# Side-chain substitutions in a nanobody designed against a Listeria reductase

A surface that mixes acidic, basic and aromatic side chains poses a chemical problem: a binder must cover the nonpolar groups without stranding nearby charges away from water. The site considered here, on Listeria cytochrome P-450:NADPH-P-450 reductase, presented such a mixture across helix, strands and loops. All structures and outcomes below were predicted computationally, and none was checked by experiment.

Target sequence, possibly a single domain: MLDWKGVVLREEALRRAMLASDVSSLDRLLADDFVFVDHFGRKVTKQDDLEAHRQKVFQLHQLDIVAQDKRVVGGNVVTVSEVVLAGVADGESFTDRLVYTRIWRKDAENGWQVTSGQCTRIQ

Starting nanobody: QVQLVESGGGLVQAGGSLRLSCAASGFTRLIIKMGWYRQAPGKEREFVAAINFIFGLTYYADSVKGRFTISRDNAKNTVYLQMNSLKPEDTAVYYCAVRTLNSDGSERPEDYWGQGTQVTVSS

Folding the sequences together gives this model.
């Protein structure tokens, strides 16, 4: 029986880590080969993502999941999360609405981790 | 080897338009912001416009709002400054600036500067 319920807990942990810029938690939740495609079409590595949080390129103060779908695909879980977020970048406040697609793979040592993801901006 | 290549400067009559471009190459770290500063003879360098590469936020100096538009080419690390309704007081050397992630999580992002391109607005 595939334990997709563990992914629900990991998605919440990821949300909290992103909101707090908790680099240690992000490091555990992202696979070492993690690749993300941002809403501008750029490839962002795990190191890029961790460093953006560590260097406070932006700081989120709101990250609300307004809808989330989960599907088992092979031995993996795919999540699709629509979020409303707000934060500060370069001293300026912003709001945005994004849809994140993430692929979760269960690692024998680390449990469920994100191997890849992308987001799209809802206009 | 990192390079910033500005182009599009020149001589134009007041009321005219110019489009500056800045192509960034050779950067190994994620670019997080690109923008333009300008310096007139005998004046200090001043901010003109910038675009944040994380959430697409744009920033303008009050003196250029409504007349200048900054934009980016997602396929290339290139930004454009569309300058409309040019005035003699816009005469300056225009410098491209790029901000990237640093490799040290405790350090601030790193800034790079171009060589500049001359804009001259005649009456």
């Amino acid at each position: 029986m595939l334990d997709w319920k563990g992914v629900v807990l990991r998605e919440e942990a990821l949300r909290r880590a992103m909101l707090a810029s908790d680099v240690s938690s992000l490091d555990r939740l992202l696979a070492d080969d993690f690749v993300f495609v941002d809403h501008f079409g750029r490839k962002v590595t795990k190191q890029d993502d961790l460093e953006a949080h560590r260097q406070k390129v932006f700081q989120l103060h709101q990250l609300d999941i307004v809808a989330q779908d989960k599907r088992v695909v092979g031995g993996n879980v795919v999540t699709v999360s629509e979020v409303v977020l707000a934060g500060v970048a370069d001293g300026e406040s912003f709001t945005d609405r994004l849809v994140y697609t993430r692929i979760w793979r269960k690692d024998a040592e680390n449990g469920w981790q994100v191997t890849s993801g992308q987001c799209t901006r809802i206009q | 080897q990192v390079q910033l290549v500005e182009s599009g400067g020149g001589l134009v009559q007041a009321g005219g338009s110019l489009r500056l471009s800045c192509a960034a190459s050779g950067f190994t770290r994620l670019i997080i912001k690109m923008g333009w500063y300008r310096q007139a003879p005998g004046k200090e360098r001043e901010f003109v416009a910038a675009i944040n590469f994380i959430f697409g936020l744009t920033y303008y100096a009050d003196s250029v709002k409504g007349r200048f538009t900054i934009s980016r080419d997602n396929a290339k690390n290139t930004v454009y400054l569309q300058m409309n309704s040019l005035k003699p007081e816009d005469t300056a050397v225009y410098y491209c600036a790029v901000r990237t992630l640093n490799s040290d999580g405790s350090e601030r992002p790193e800034d790079y500067w171009g060589q500049g391109t001359q804009v001259t607005v005649s009456s």

Numbering is sequential along each chain, not an antibody scheme. Target residues are labelled as such; all others are the nanobody's. Each variant was made from, and compared with, the baseline, the best design at that point.

## 1. F53→V, I54→V, L57→Y and S106→T

The variant carrying F53→V, I54→V, L57→Y and S106→T ranked far worse and was discarded. In the starting CDR2, F53, I54 and L57 lay against target R42, F58 and F94, respectively, while S106 in CDR3 only grazed target R54. The variant could not be placed reliably. Shortening two neighbouring hydrophobic residues while enlarging a third may have spoiled the fit of CDR2.

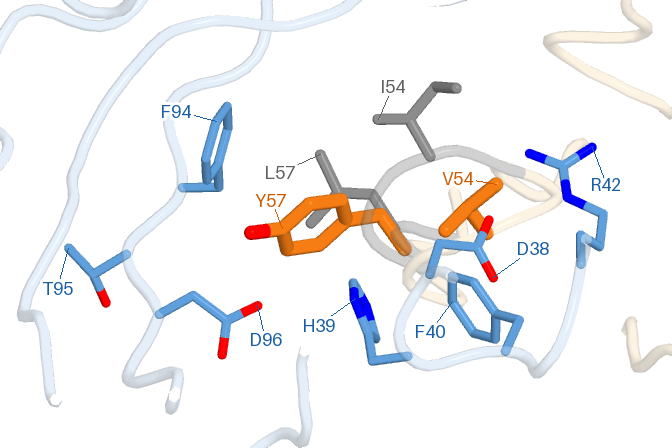
I54→V and L57→Y overlaid on the baseline pose near target F40, R42 and F94, with old side chains gray, new ones orange and target residues blue. Here and below, any dashes link polar atoms that lie close in one sampled model; the text goes by what most predictions agree on, which may be fewer bonds.

## 2. F53→Y and P109→G

Computed binding went down with F53→Y and P109→G, so neither was kept. Tyrosine preserved both the packing and the backbone hydrogen bond with target R42. Glycine gave up proline's contact with target Q55 and may have loosened CDR3. A new salt bridge between E107 and target K56 was evidently insufficient compensation.

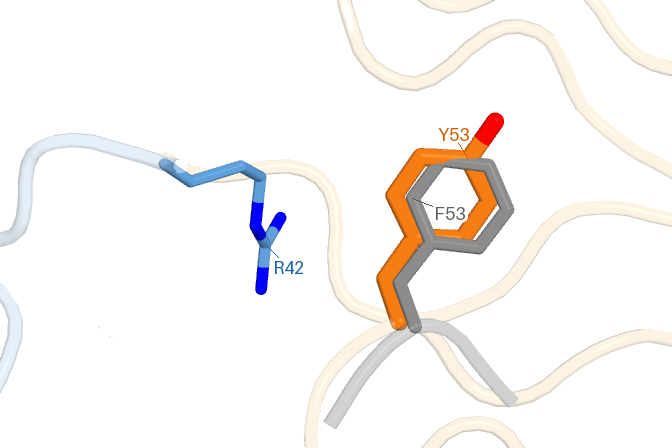
F53→Y beside target R42.

## 3. F53→M and D104→A

With F53→M and D104→A, the design ranked better and became the baseline. Methionine retained the backbone hydrogen bond to target R42 but not the ring's packing, and position 104 had no stable contact before or after. Packing of I54 on target F58 and P109 on target Q55 also lapsed. The contacts therefore did not explain the gain.

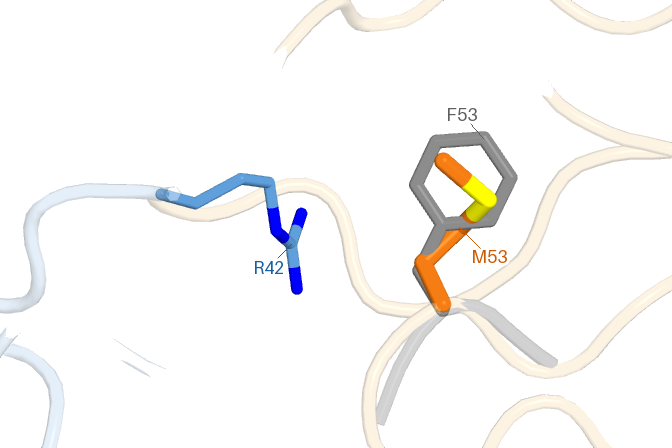
F53→M beside target R42.

## 4. I31→R and I54→L

Pairing I31→R with I54→L lowered computed binding, and the baseline stood. R31 in CDR1 kept the backbone hydrogen bond to target R42, L54 settled against target V57 and F58, and framework N74 engaged target F40. Added contacts thus did not ensure a better rank. One possible cost was placing a positive charge near target R42.

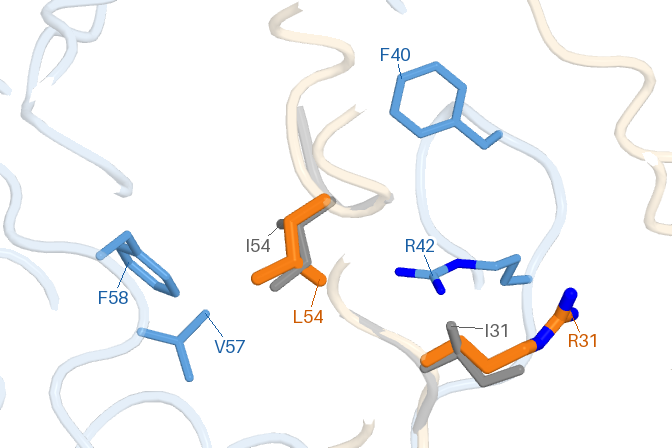
I54→L and I31→R with target F40, R42, V57 and F58.

## 5. N52→L and A104→L

The substitutions N52→L and A104→L ranked worse and were dropped. L52 rested on target A89, which asparagine had only brushed, and I54 regained target F58, but M53 lost its backbone hydrogen bond to target R42. L104 scarcely reached target E51. A nonpolar residue at 52 may have been a poor neighbour for the carboxylate of target D90.

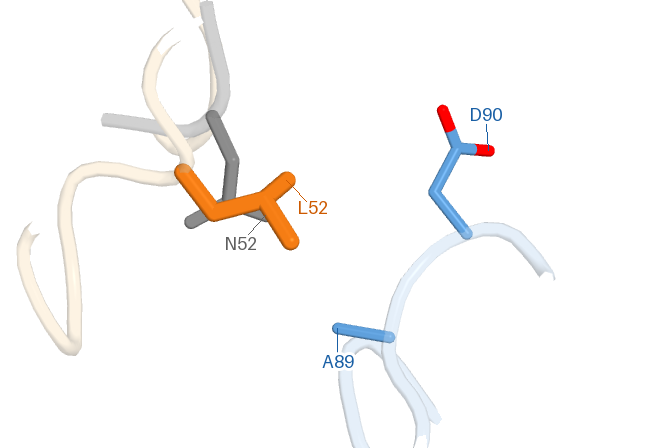
N52→L near target A89 and D90.

## 6. I31→V, F55→V, N102→S and A104→D

Computed binding went up with I31→V, F55→V, N102→S and the reversion A104→D, and all four were carried forward. V55 still touched target F94 but lacked phenylalanine's contacts with target F58 and R121. Meanwhile, I54 picked up target F58 and L57 reached target E92, suggesting that the smaller residue let CDR2 settle differently.

S102 supplemented the backbone hydrogen bond to target Q55 with another hydrogen bond, a role suited to its hydroxyl. V31 kept the backbone bond to target R42, and D104 had no stable partner. No single substitution could be credited.

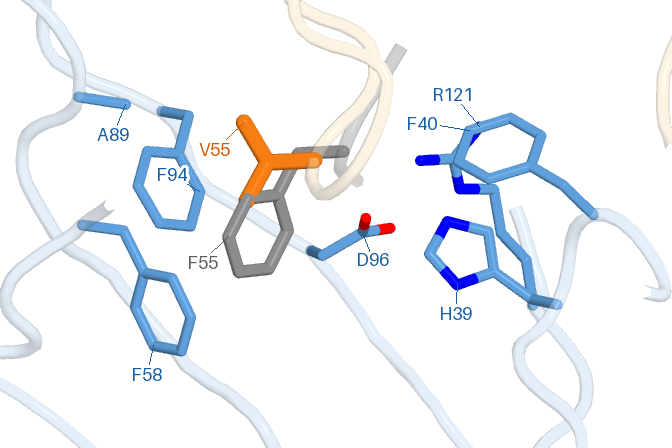
F55→V among target F40, F58, F94 and R121.

## 7. N52→F and S106→Y

Introducing N52→F and S106→Y sent computed binding sharply down; neither was retained. In the baseline, N52 hydrogen-bonded to target D90 and S106 lay at the edge of target Q55. No dependable pose emerged for the variant. Phenylalanine could not have replaced that hydrogen bond, and either ring might have crowded the interface.

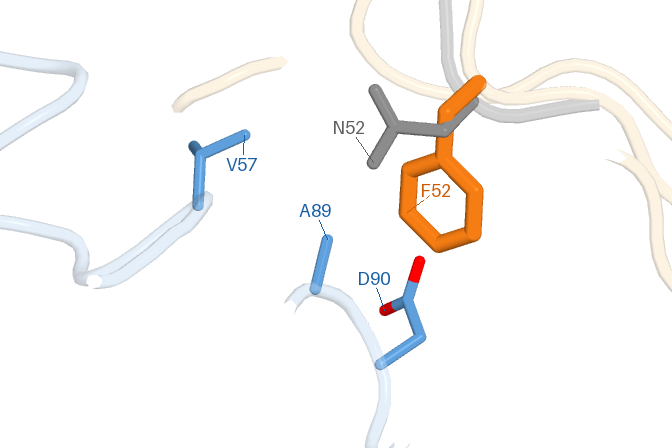
N52→F overlaid on the baseline pose near target V57, A89 and D90.

## 8. L101→I, S102→R, G105→D and S106→G

A CDR3 variant with L101→I, S102→R, G105→D and S106→G ranked worse and was set aside. Isoleucine, which branches nearer the backbone, kept target E51, A52 and Q55 but lost target D48. R102 retained only the backbone bond to target Q55, and positions 105 and 106 lost their marginal contacts. D104 approached the like-charged target E51, while L30 left target R42 and V44. Together these changes plausibly outweighed new packing of V55 against target F58.

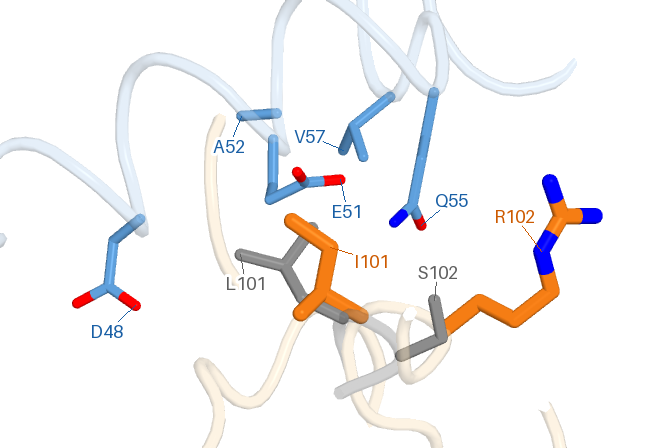
L101→I and S102→R with target D48, E51, A52 and Q55.

## 9. K33→R and L57→K

Computed binding was essentially unchanged by K33→R and L57→K, and the baseline was kept. Arginine preserved the salt bridge to target D90, though not lysine's packing. K57 surrendered leucine's contacts with target E92, S93 and F94 and merely skimmed target T95. L30 lost target V44 and D48, and N52 switched from target D90 to the backbone of target A89. New packing of M53 on target R42 and I54 on target A89 may have balanced the losses.

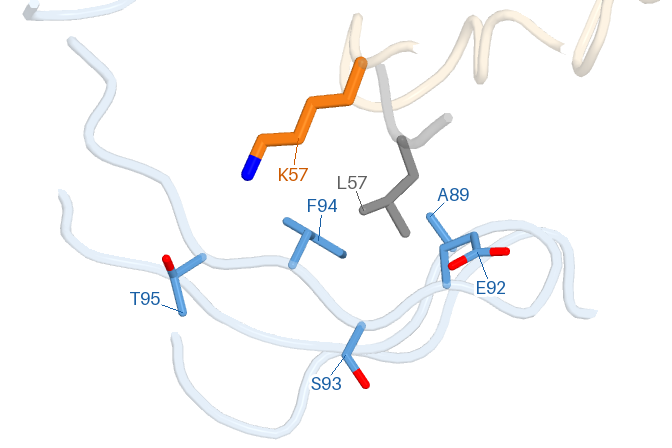
L57→K near target E92, S93, F94 and T95.

## 10. L30→G and V55→G

The design ranked far worse with L30→G and V55→G, which were discarded. L30 had nestled against target R42, V44 and D48, and V55 against target F94. The variant had no reliable placement. Glycine removed both side chains and probably made CDR1 and CDR2 more flexible, although the two substitutions' costs could not be separated.

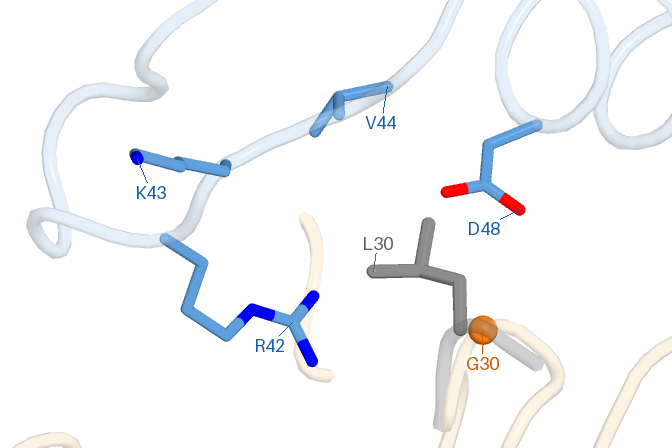
L30→G overlaid on the baseline pose near target R42, V44 and D48.

## 11. L30→P and S106→H

A large fall in computed binding followed L30→P and S106→H, leaving the baseline in place. No trustworthy pose was obtained. Proline lacks leucine's reach and restricts the backbone, so it may have been unable to span target R42, V44 and D48. The bulkier histidine near target Q55 could also have contributed.

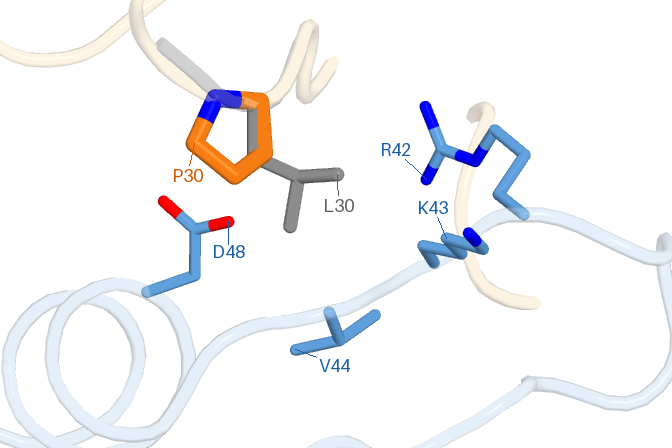
L30→P overlaid on the baseline pose beside target R42, K43, V44 and D48.

## 12. L30→N and L101→V

Combining L30→N and L101→V gave a far worse rank, and neither was adopted. Both leucines had touched target D48, with L101 also covering target E51, A52 and Q55 along the helix. The variant's pose was unresolved. A polar residue at 30 and a shorter one at 101 may have weakened packing on both sides of target D48.

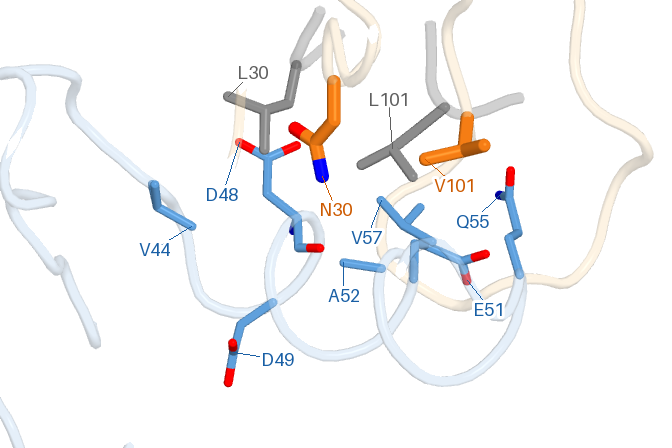
L101→V and L30→N overlaid on the baseline pose near target V44, D48, E51, A52 and Q55.

## 13. K33→R, V55→G, L57→K and E107→I

Computed binding dropped steeply with K33→R, V55→G, L57→K and E107→I, so the baseline remained. The variant could not be positioned with confidence. Because K33→R and L57→K together had been neutral in variant 9, suspicion fell on the other substitutions or the combination. E107 had only brushed target R54 and Q55, whereas V55 and L57 both covered target F94. Losing that cover was a plausible cause, consistent with variant 10, which shared V55→G.

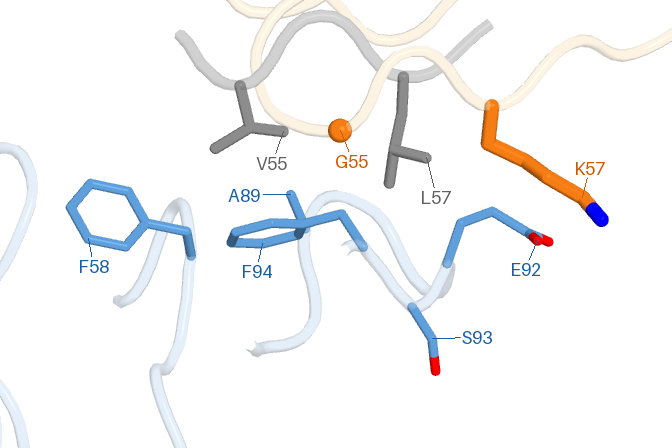
L57→K and V55→G with target F58, A89, E92, S93 and F94.

## 14. R29→T and G56→R

The variant bearing R29→T and G56→R ranked better and replaced the baseline. Where glycine had hardly reached target F40, R56 lay against target H39, F40 and R121 and formed a salt bridge with target D96. V55 also gained target F58. These additions apparently outweighed the like charge of target R121, the loss of L30's contact with target V44, and lost hydrogen bonds from N52 and Y59 to target D90. Position 29 had no stable contact in either design, making R56 the likelier contributor, although it was not tested alone.

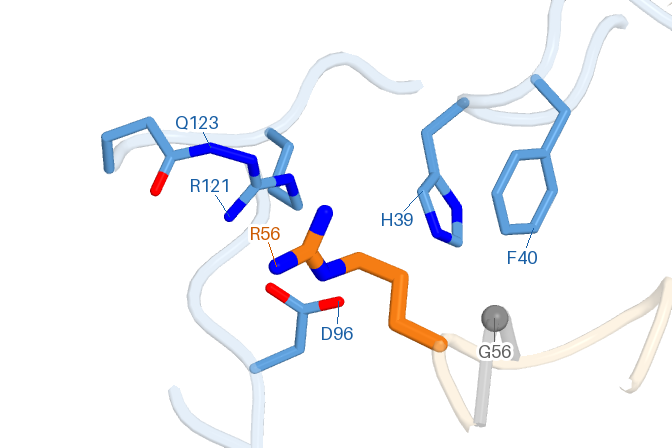
G56→R among target H39, F40, D96 and R121.

## 15. L57→I and P109→V

With L57→I and P109→V, computed binding went far down, and both were rejected. I57 retained leucine's contacts with target A89, E92 and F94. V109 largely withdrew from target Q55, and G105 and S106 lost their backbone hydrogen bonds to target R54. As in variant 2, removing proline may have disturbed the shape of CDR3, though a cost from isoleucine could not be excluded.

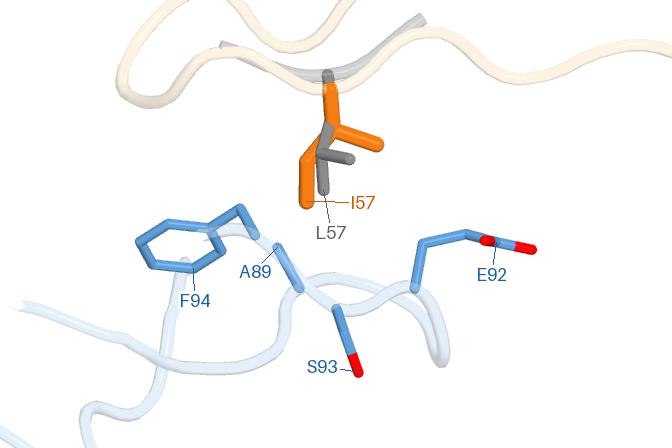
L57→I near target A89, E92, S93 and F94.

## Final design and the preferences of the site

Variant 14 was the best overall, ranking far better than the start, with a confidently predicted interface. It carried R29→T, I31→V, F53→M, F55→V, G56→R and N102→S.

Final nanobody: QVQLVESGGGLVQAGGSLRLSCAASGFTTLVIKMGWYRQAPGKEREFVAAINMIVRLTYYADSVKGRFTISRDNAKNTVYLQMNSLKPEDTAVYYCAVRTLSSDGSERPEDYWGQGTQVTVSS

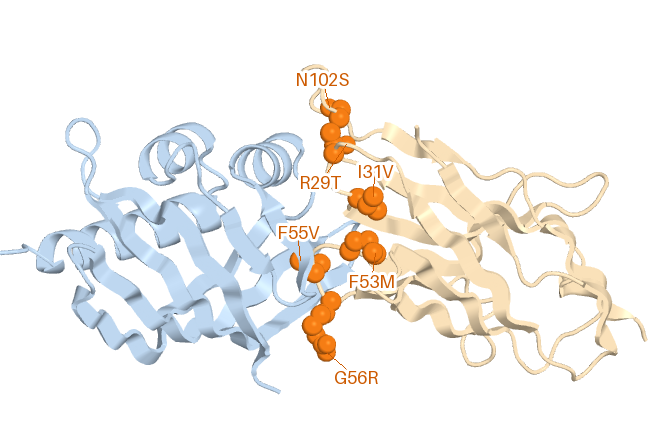
The whole final complex, with the target pale blue, the nanobody pale orange and side chains differing from the start as orange spheres.

The predictions favored leucines at 30 and 101 around target D48, and aliphatic residues at 54, 55 and 57 over target F58 and F94. They favored positive side chains at 33 and 56, facing target D90 and D96, and small polar residues at 52 and at 102, the latter bonding to target Q55. Positions 31 and 53 held target R42 through backbone hydrogen bonds, while P109 touched target Q55 and appeared to brace CDR3.

Because substitutions always came in groups, these assignments remained inferences. On that basis, the predictions favored avoiding shortened or polar replacements for the leucines around target D48, glycine at 55, large nonpolar residues at 52, bulky rings at 106 and the loss of proline at 109.